Editing an antibody against an acyl carrier protein

The target is an acyl carrier protein from Nostocales: MLFWFNQSKKRDKFLQRPDMSDEEFLHGIQLSSEAARKTVKCCRTELSKSFRLSPEKLYPDDKFRDIISLPTPEWDMMDLLFPLEEALGIGIDEEQVPDWTGKTVTLGGWIVDFLSRPATTIAIKECGDN

The starting antibody Fv, numbered sequentially along each chain: VH: DVKLQESGGGSVKLGGSLKLSCVVSGFTFGNYTMSWVRQTPEKRLELVAVIGMFGSRTYYPDNVKGRFTISRDNAENTLYLQMSSLKSEDTALYYCARDTLTSRSLDYWGQGTSVTVSS VL: DIQLTQSPASLAVSLGQRATISCRASQSVIYYRKNLLHWYQHKPGQPPKLLIKYASTLESGVPARFSGSGSGTDFTLNIHPVEEEDTATYYCQHYYNYPMTFGGGTKLEIK

The two are predicted to dock like this:
Amino acid sequence: MLFWFNQSKKRDKFLQRPDMSDEEFLHGIQLSSEAARKTVKCCRTELSKSFRLSPEKLYPDDKFRDIISLPTPEWDMMDLLFPLEEALGIGIDEEQVPDWTGKTVTLGGWIVDFLSRPATTIAIKECGDN
Amino acid sequence: DVKLQESGGGSVKLGGSLKLSCVVSGFTFGNYTMSWVRQTPEKRLELVAVIGMFGSRTYYPDNVKGRFTISRDNAENTLYLQMSSLKSEDTALYYCARDTLTSRSLDYWGQGTSVTVSS
Amino acid sequence: DIQLTQSPASLAVSLGQRATISCRASQSVIYYRKNLLHWYQHKPGQPPKLLIKYASTLESGVPARFSGSGSGTDFTLNIHPVEEEDTATYYCQHYYNYPMTFGGGTKLEIK
């Protein structure tokens, strides 16, 4: 009982707040590229599927670890990275993946870091040239 | 410079217990799912347990479920396997292994620690 | 549980020739268009070493004489030309779902 009660309270933190659109999210992280739009949409969609949230309830300042520590049977980072590769049309290697379990790492901060990495920038340019 | 080092193996009687440890270095331990895999005397490789990055998500195959407990201490960079109610079929070389971030593969393994269960 | 069947169980190959090792899965291991099927080399006294991920992608530092192919349920590891240092047992492994499982292994010897 106490375990289920505590899990419900953790999820309620996200579910009991106003909706935020993808555009509001993008404004909050000061990005507007098509790659940023795809990344924000994909991350919010896939994390919501995995952790039984709504995309509109995930904010840039959410700690990444608070989202991914929610109870779910079987999840690992591949359940986000594979859809993200598909959405961006690129390959994602270890060096492109920012630290996401750090105490101060936010969802928005992770997205900005990921998109700013040289290997990611190069991969997006090469995909767009096709 | 990724390193994984198992310890705590040895000989134990049927029904006994052992606790294995794996100390890791050269990577941010808390970002990785970790696994214990064993090699039987017949040279088969078998999953023993999986633990997620925060220690709350675990998986055990049916043949060890309820007898083995995987745990981790991210502050000490250490993975554990508590084995109880040991059976002869638990005799094996036990490896700790790191699950990759990007491919669902086991990219680094330790040298292994030997467990022998005797009657 | 997905079962992986490797063949042959052992293989003796002359130096410089081709070794071919087969792995068949009891169901498809494709997830988001990737084959979650990997190959490991295990030499006695050493930890297992990841050689190939996603059926065909070589790990960094793995010699080009190793190659992997196949999709869905049928996979092949090729070693050409075979060298003395390739004496080992080779395992396929899937990570499509839990439990991840390994093939029974193929022991390669140089004759």

Every structure and effect reported here is a computed prediction, not a measurement.

1. Q: Does light-chain Y95G leave predicted binding better or worse than in the starting design? A: Better, and this mutant becomes the reference. Y95 has no stable target contact, and glycine only grazes target M78. Removing the ring may let neighbours settle differently: heavy-chain N31 and T102 gain hydrogen bonds to target T101 and E94, respectively, although heavy-chain R104 loses its salt bridge to target D79.

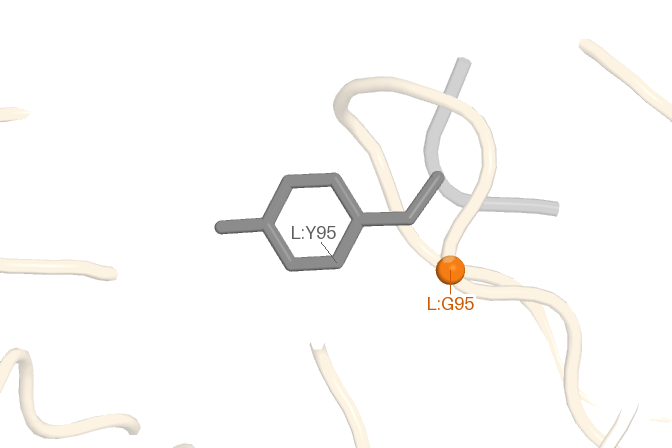
Light-chain Y95G, old side chain gray and new orange; target residues, blue in close-ups, are too distant to appear here. In every panel, a dashed line is a polar contact in that particular model; some don't hold up in repeat predictions, and the text doesn't count them.

2. Q: Is heavy-chain R57T predicted to give a stronger binder, a weaker one, or no change? A: A weaker one. Arginine hydrogen-bonds to the backbone of target I68. Threonine, apparently too short to reach it, merely brushes target T72 and E74.

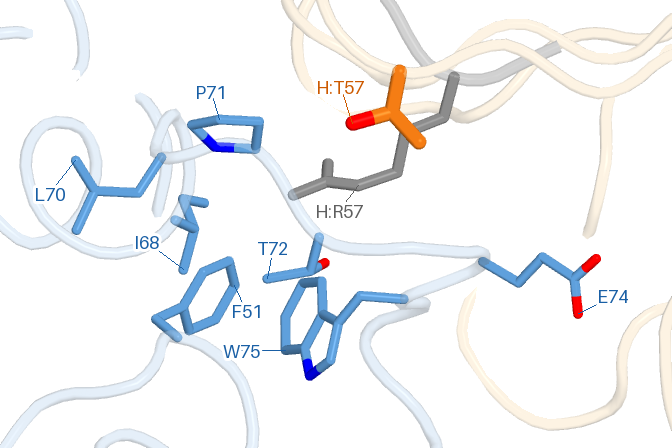
Heavy-chain R57T, with target residues including I68, T72 and E74.

3. Q: What happens to affinity with heavy-chain Y32W? A: Predicted affinity falls. Either ring only skims target E94, so direct contacts explain little. The larger ring may disturb neighbouring heavy-chain N31, which loses its hydrogen bond to the target T101 backbone.

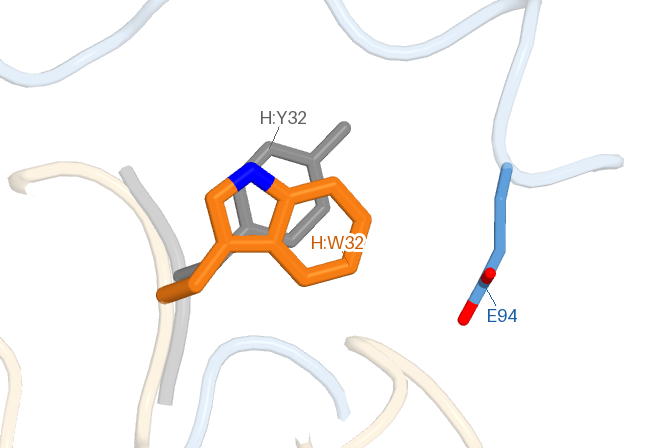
Heavy-chain Y32W beside target E94.

4. Q: Does the antibody attach better after light-chain Y31V? A: No, it is predicted to attach far less well. Tyrosine rests against target M78 and F82 and hydrogen-bonds to D79. Valine lacks both ring and hydroxyl, but the mutant cannot be placed reliably on the target, so its contacts are unknown.

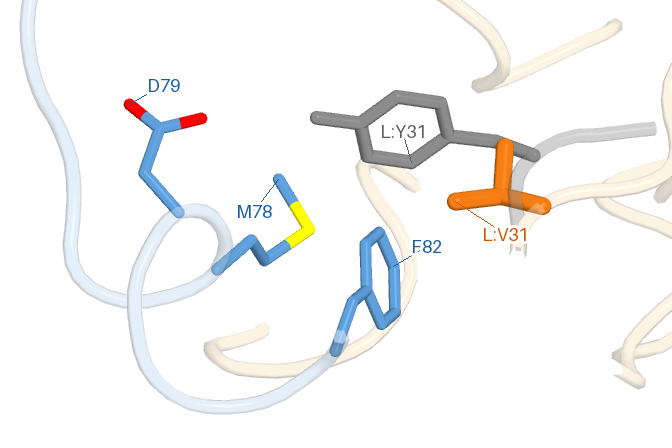
Light-chain Y31V with target M78, D79 and F82.

5. Q: Should heavy-chain F54T count as a downgrade from the reference? A: Yes, a predicted downgrade. Phenylalanine lies against target R65, I68, S69 and T101, whereas threonine makes no lasting contact. Spanning this patch probably takes a large side chain.

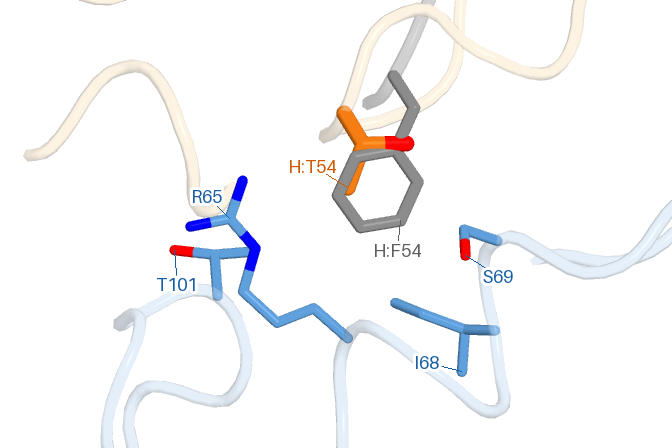
Heavy-chain F54T with target R65, I68, S69 and T101.

6. Q: Will the target be bound less tightly after light-chain Y31D? A: Yes, far less tightly in the prediction, and no dependable pose emerges. Aspartate removes the ring that covers target M78 and F82, and its charge could repel target D79, tyrosine's hydrogen-bond partner.

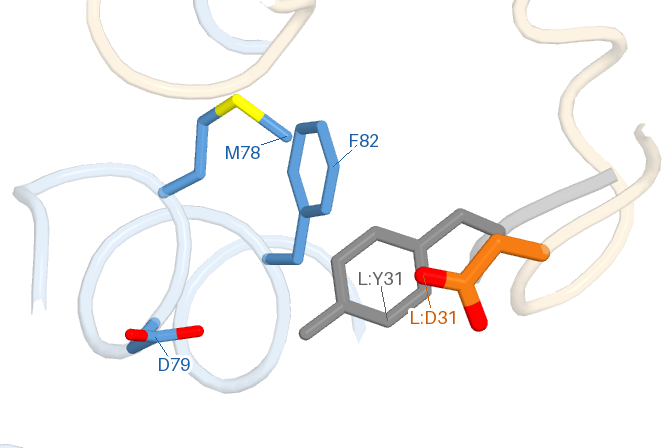
Light-chain Y31D laid onto the reference's pose, with target M78, D79 and F82.

7. Q: Is predicted binding better or worse with light-chain Y31K? A: Far worse. Lysine might seem a match for target D79, but it forms no salt bridge and only grazes target F82. Tyrosine's packing and hydrogen bond are gone, and a positive charge appears to be no substitute.

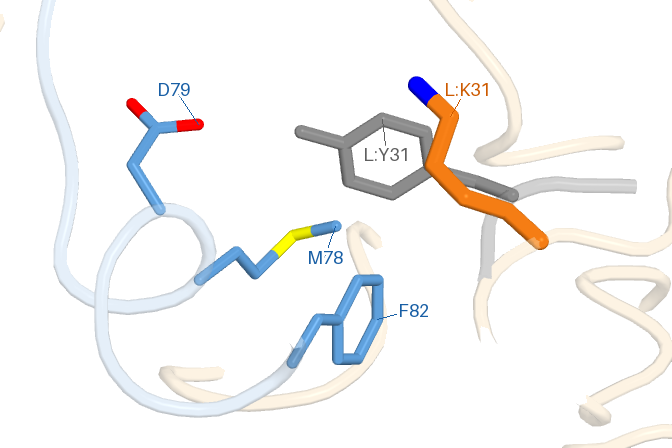
Light-chain Y31K with target M78, D79 and F82.

8. Q: Where does light-chain Y31F belong: stronger binder, weaker binder, or no change? A: A far weaker binder, as predicted, with no trustworthy pose. Phenylalanine keeps the ring and lacks only the hydroxyl. This suggests that the hydrogen bond to target D79 is crucial, perhaps with the ring holding it in position.

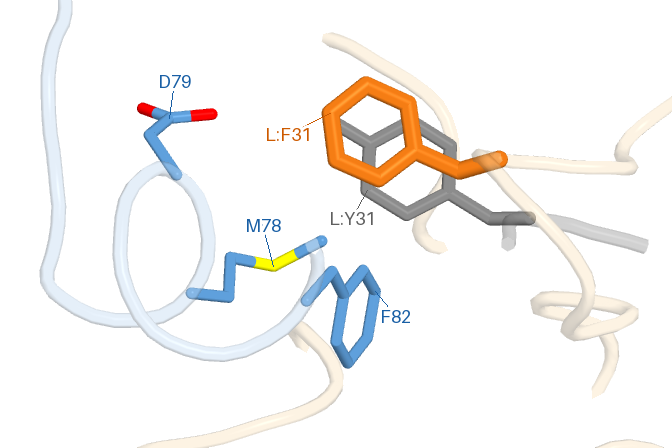
Light-chain Y31F with target M78, D79 and F82.

9. Q: What does heavy-chain T102L do to affinity? A: Predicted affinity holds about steady, and the reference stays. Both residues touch target D93 and E94. Leucine gives up the hydrogen bonds to E94 but reaches the target's hydrophobic L81 and F82, plausibly an even trade.

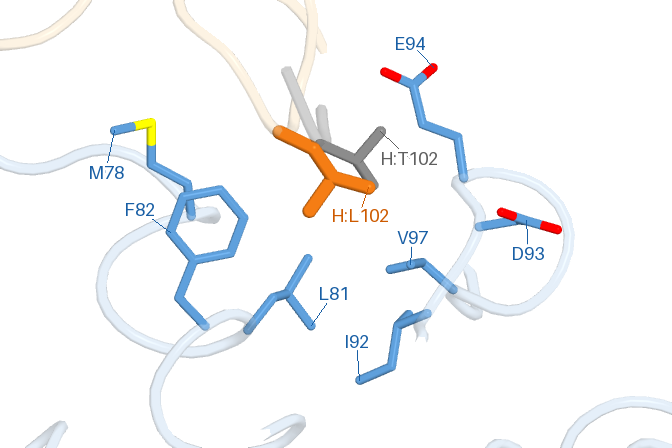
Heavy-chain T102L, with target residues including L81, F82, D93 and E94.

10. Q: Can you say whether heavy-chain F54G makes the antibody attach better? A: It is predicted to attach less well. Glycine, like threonine, keeps none of the ring's contacts with target R65, I68, S69 and T101, which again points to the value of that packing.

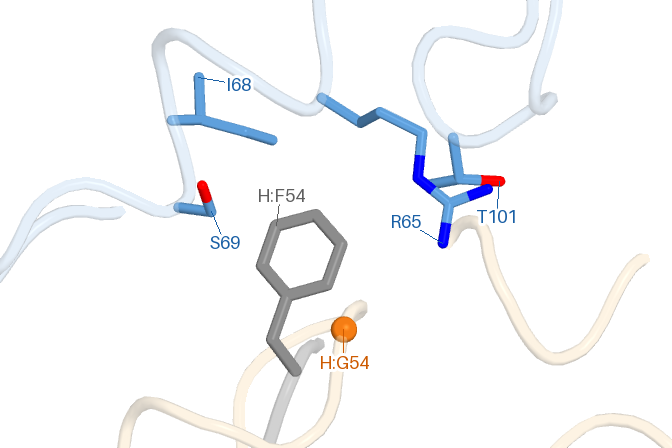
Heavy-chain F54G with target R65, I68, S69 and T101.

11. Q: Is the heavy-chain D99V mutant a downgrade? A: No, a predicted upgrade, and it joins light-chain Y95G in the reference. Neither residue holds a target contact, but hydrogen bonds appear from heavy-chain Y32 to target E94 and from light-chain Y98 to target D76. Removing a negative charge may suit this acidic surface, or valine may reshape its loop.

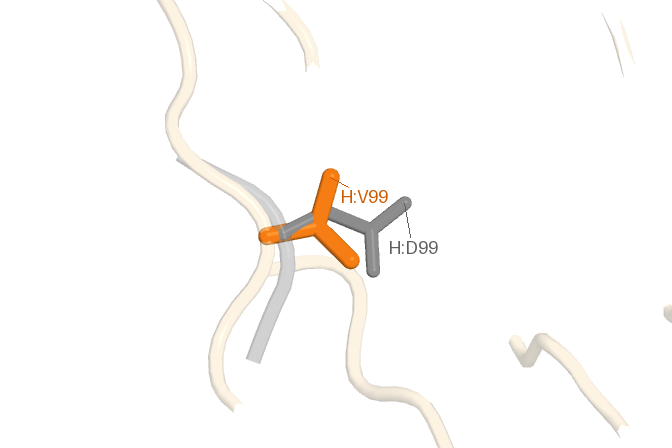
Heavy-chain D99V, with no target residue near enough to draw.

12. Q: Is the target held less tightly after heavy-chain T100R? A: Yes, predicted binding is far looser. Arginine keeps threonine's contact with target E94 and even adds a salt bridge to it. However, heavy-chain Y32 loses its bond to E94, and heavy-chain N31 and L101 lose their packing against target W100. The long side chain probably displaces more than its charge repays.

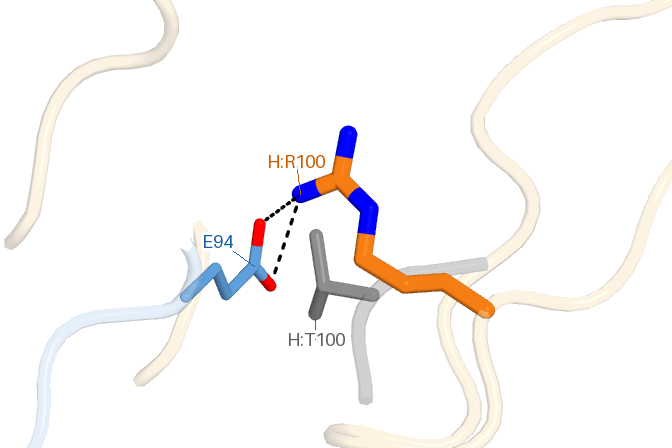
Heavy-chain T100R beside target E94.

13. Q: Does light-chain R33Y leave binding better or worse than in the reference? A: Neither; predicted binding is about equal, and the edit is not kept. Arginine's salt bridge to target E86 gives way to a glancing touch. Light-chain Y32 gains a hydrogen bond to that glutamate, which may compensate.

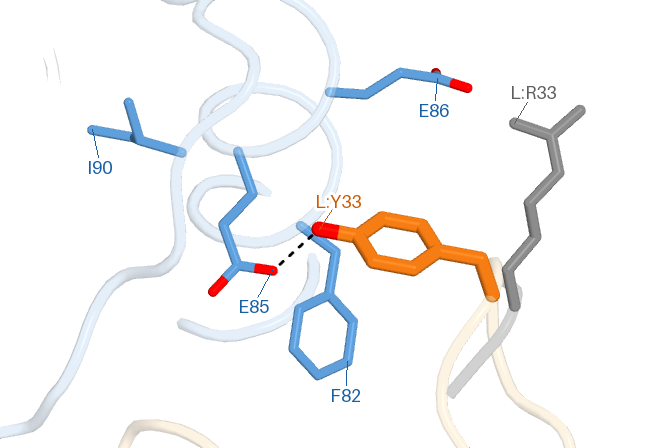
Light-chain R33Y with target F82, E85, E86 and I90.

14. Q: How would you sort heavy-chain M53P: stronger, weaker or unchanged? A: A stronger binder in the prediction, so the reference takes this edit too. Methionine contacts target W100, while proline fits against both W100 and T101. Proline's rigid ring may also steady this CDR-H2 loop, although adjacent heavy-chain F54 loses touch with target S69.

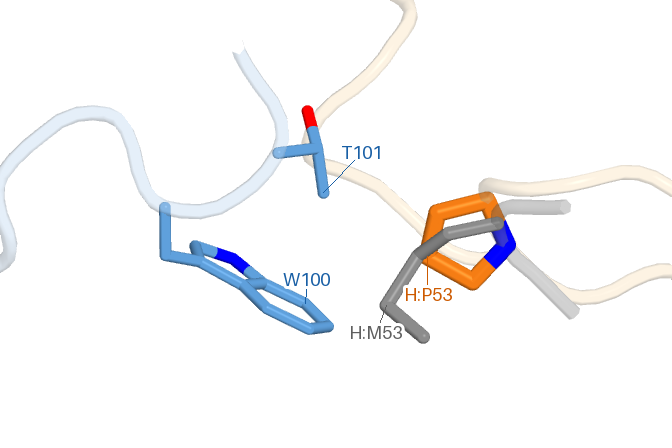
Heavy-chain M53P with target W100 and T101.

15. Q: How does affinity respond to heavy-chain T102R? A: Predicted affinity falls sharply. Arginine gains a salt bridge to target E85 and a hydrogen bond to the target I92 backbone, but loses threonine's contact with target D93 and side-chain bond to E94. Heavy-chain N31 also loses bonds to target W100 and T101. Leucine at this position suffers similar losses without penalty, so the contacts do not fully explain the drop.

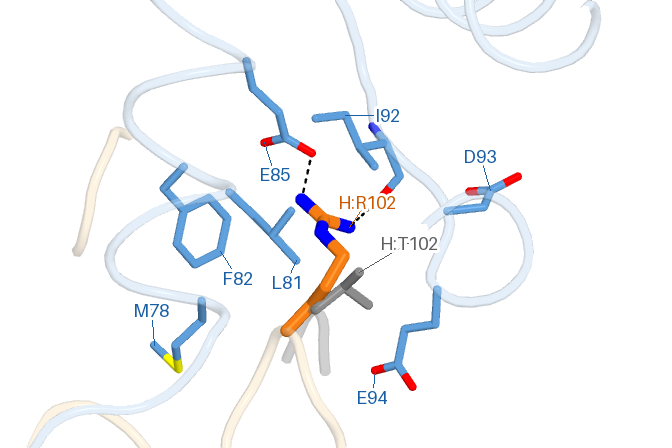
Heavy-chain T102R, with target residues including E85, I92, D93 and E94.

16. Q: Would you call heavy-chain Y32T a downgrade? A: Yes, as modelled. In the current reference, tyrosine hydrogen-bonds to target E94, while threonine makes no stable contact. Neighbouring heavy-chain G30 and N31 lose backbone bonds to the target as well. With tryptophan also worse, tyrosine seems to offer a suitable size for this loop.

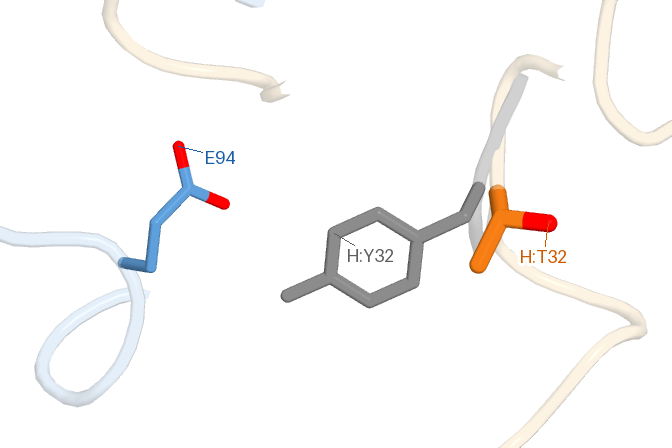
Heavy-chain Y32T beside target E94.

17. Q: Will light-chain L36Y loosen the hold on the target? A: Yes, the predicted hold is far looser. Leucine sits against target M78 and F82, whereas tyrosine keeps only F82. Heavy-chain G30 and N31 lose bonds to target T101 and W100, suggesting that the bulkier ring shifts the whole antibody.

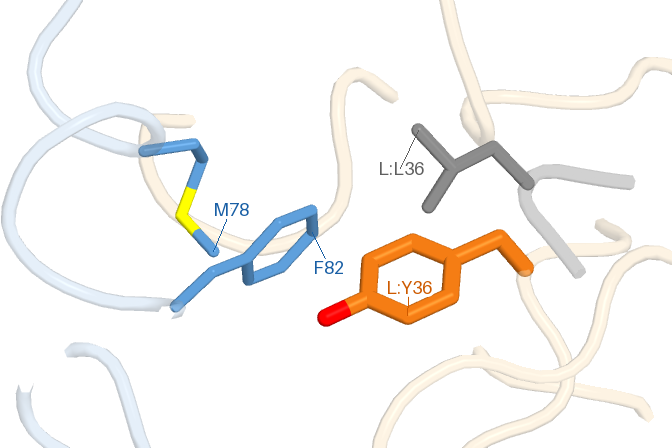
Light-chain L36Y with target M78 and F82.

The best design combines light-chain Y95G with heavy-chain D99V and M53P. Its interface is modelled with confidence, and it is predicted to bind far better than the start: VH: DVKLQESGGGSVKLGGSLKLSCVVSGFTFGNYTMSWVRQTPEKRLELVAVIGPFGSRTYYPDNVKGRFTISRDNAENTLYLQMSSLKSEDTALYYCARVTLTSRSLDYWGQGTSVTVSS VL: DIQLTQSPASLAVSLGQRATISCRASQSVIYYRKNLLHWYQHKPGQPPKLLIKYASTLESGVPARFSGSGSGTDFTLNIHPVEEEDTATYYCQHGYNYPMTFGGGTKLEIK

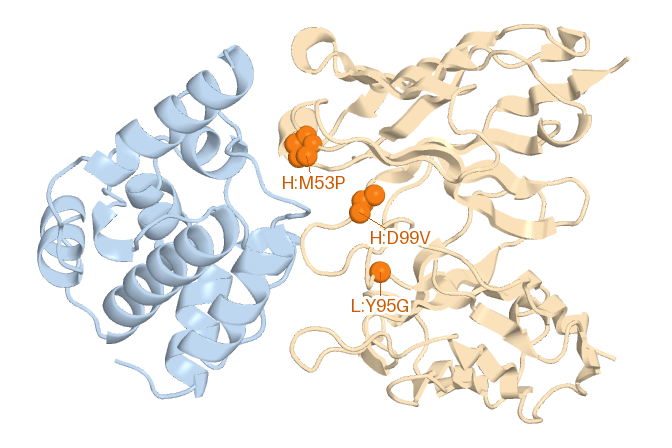
The final complex, target pale blue and antibody pale orange, with side chains that differ from the start as orange spheres.

What does this target want from a binder? On the light chain, the predictions favor tyrosine at 31, covering target M78 and F82 while bonding to D79. They prefer leucine to tyrosine at 36, against the same hydrophobic patch, and glycine to tyrosine at 95.

On the heavy chain, they favor proline at 53 against target W100 and T101, a large ring at 54 against target R65 and I68, and valine over aspartate at 99. Heavy-chain Y32, T100, L101 and T102 gather around target E94, while heavy-chain G30 and N31 supply hydrogen bonds along target W100 and T101.

Heavy-chain 102 tolerates leucine and light-chain 33 tolerates tyrosine. The predictions argue against replacing light-chain Y31 or heavy-chain Y32, shortening heavy-chain F54 or R57, or putting arginine at heavy-chain 100 or 102. Even on this acidic surface, a new salt bridge appears to be worth less than preserving the surrounding fit.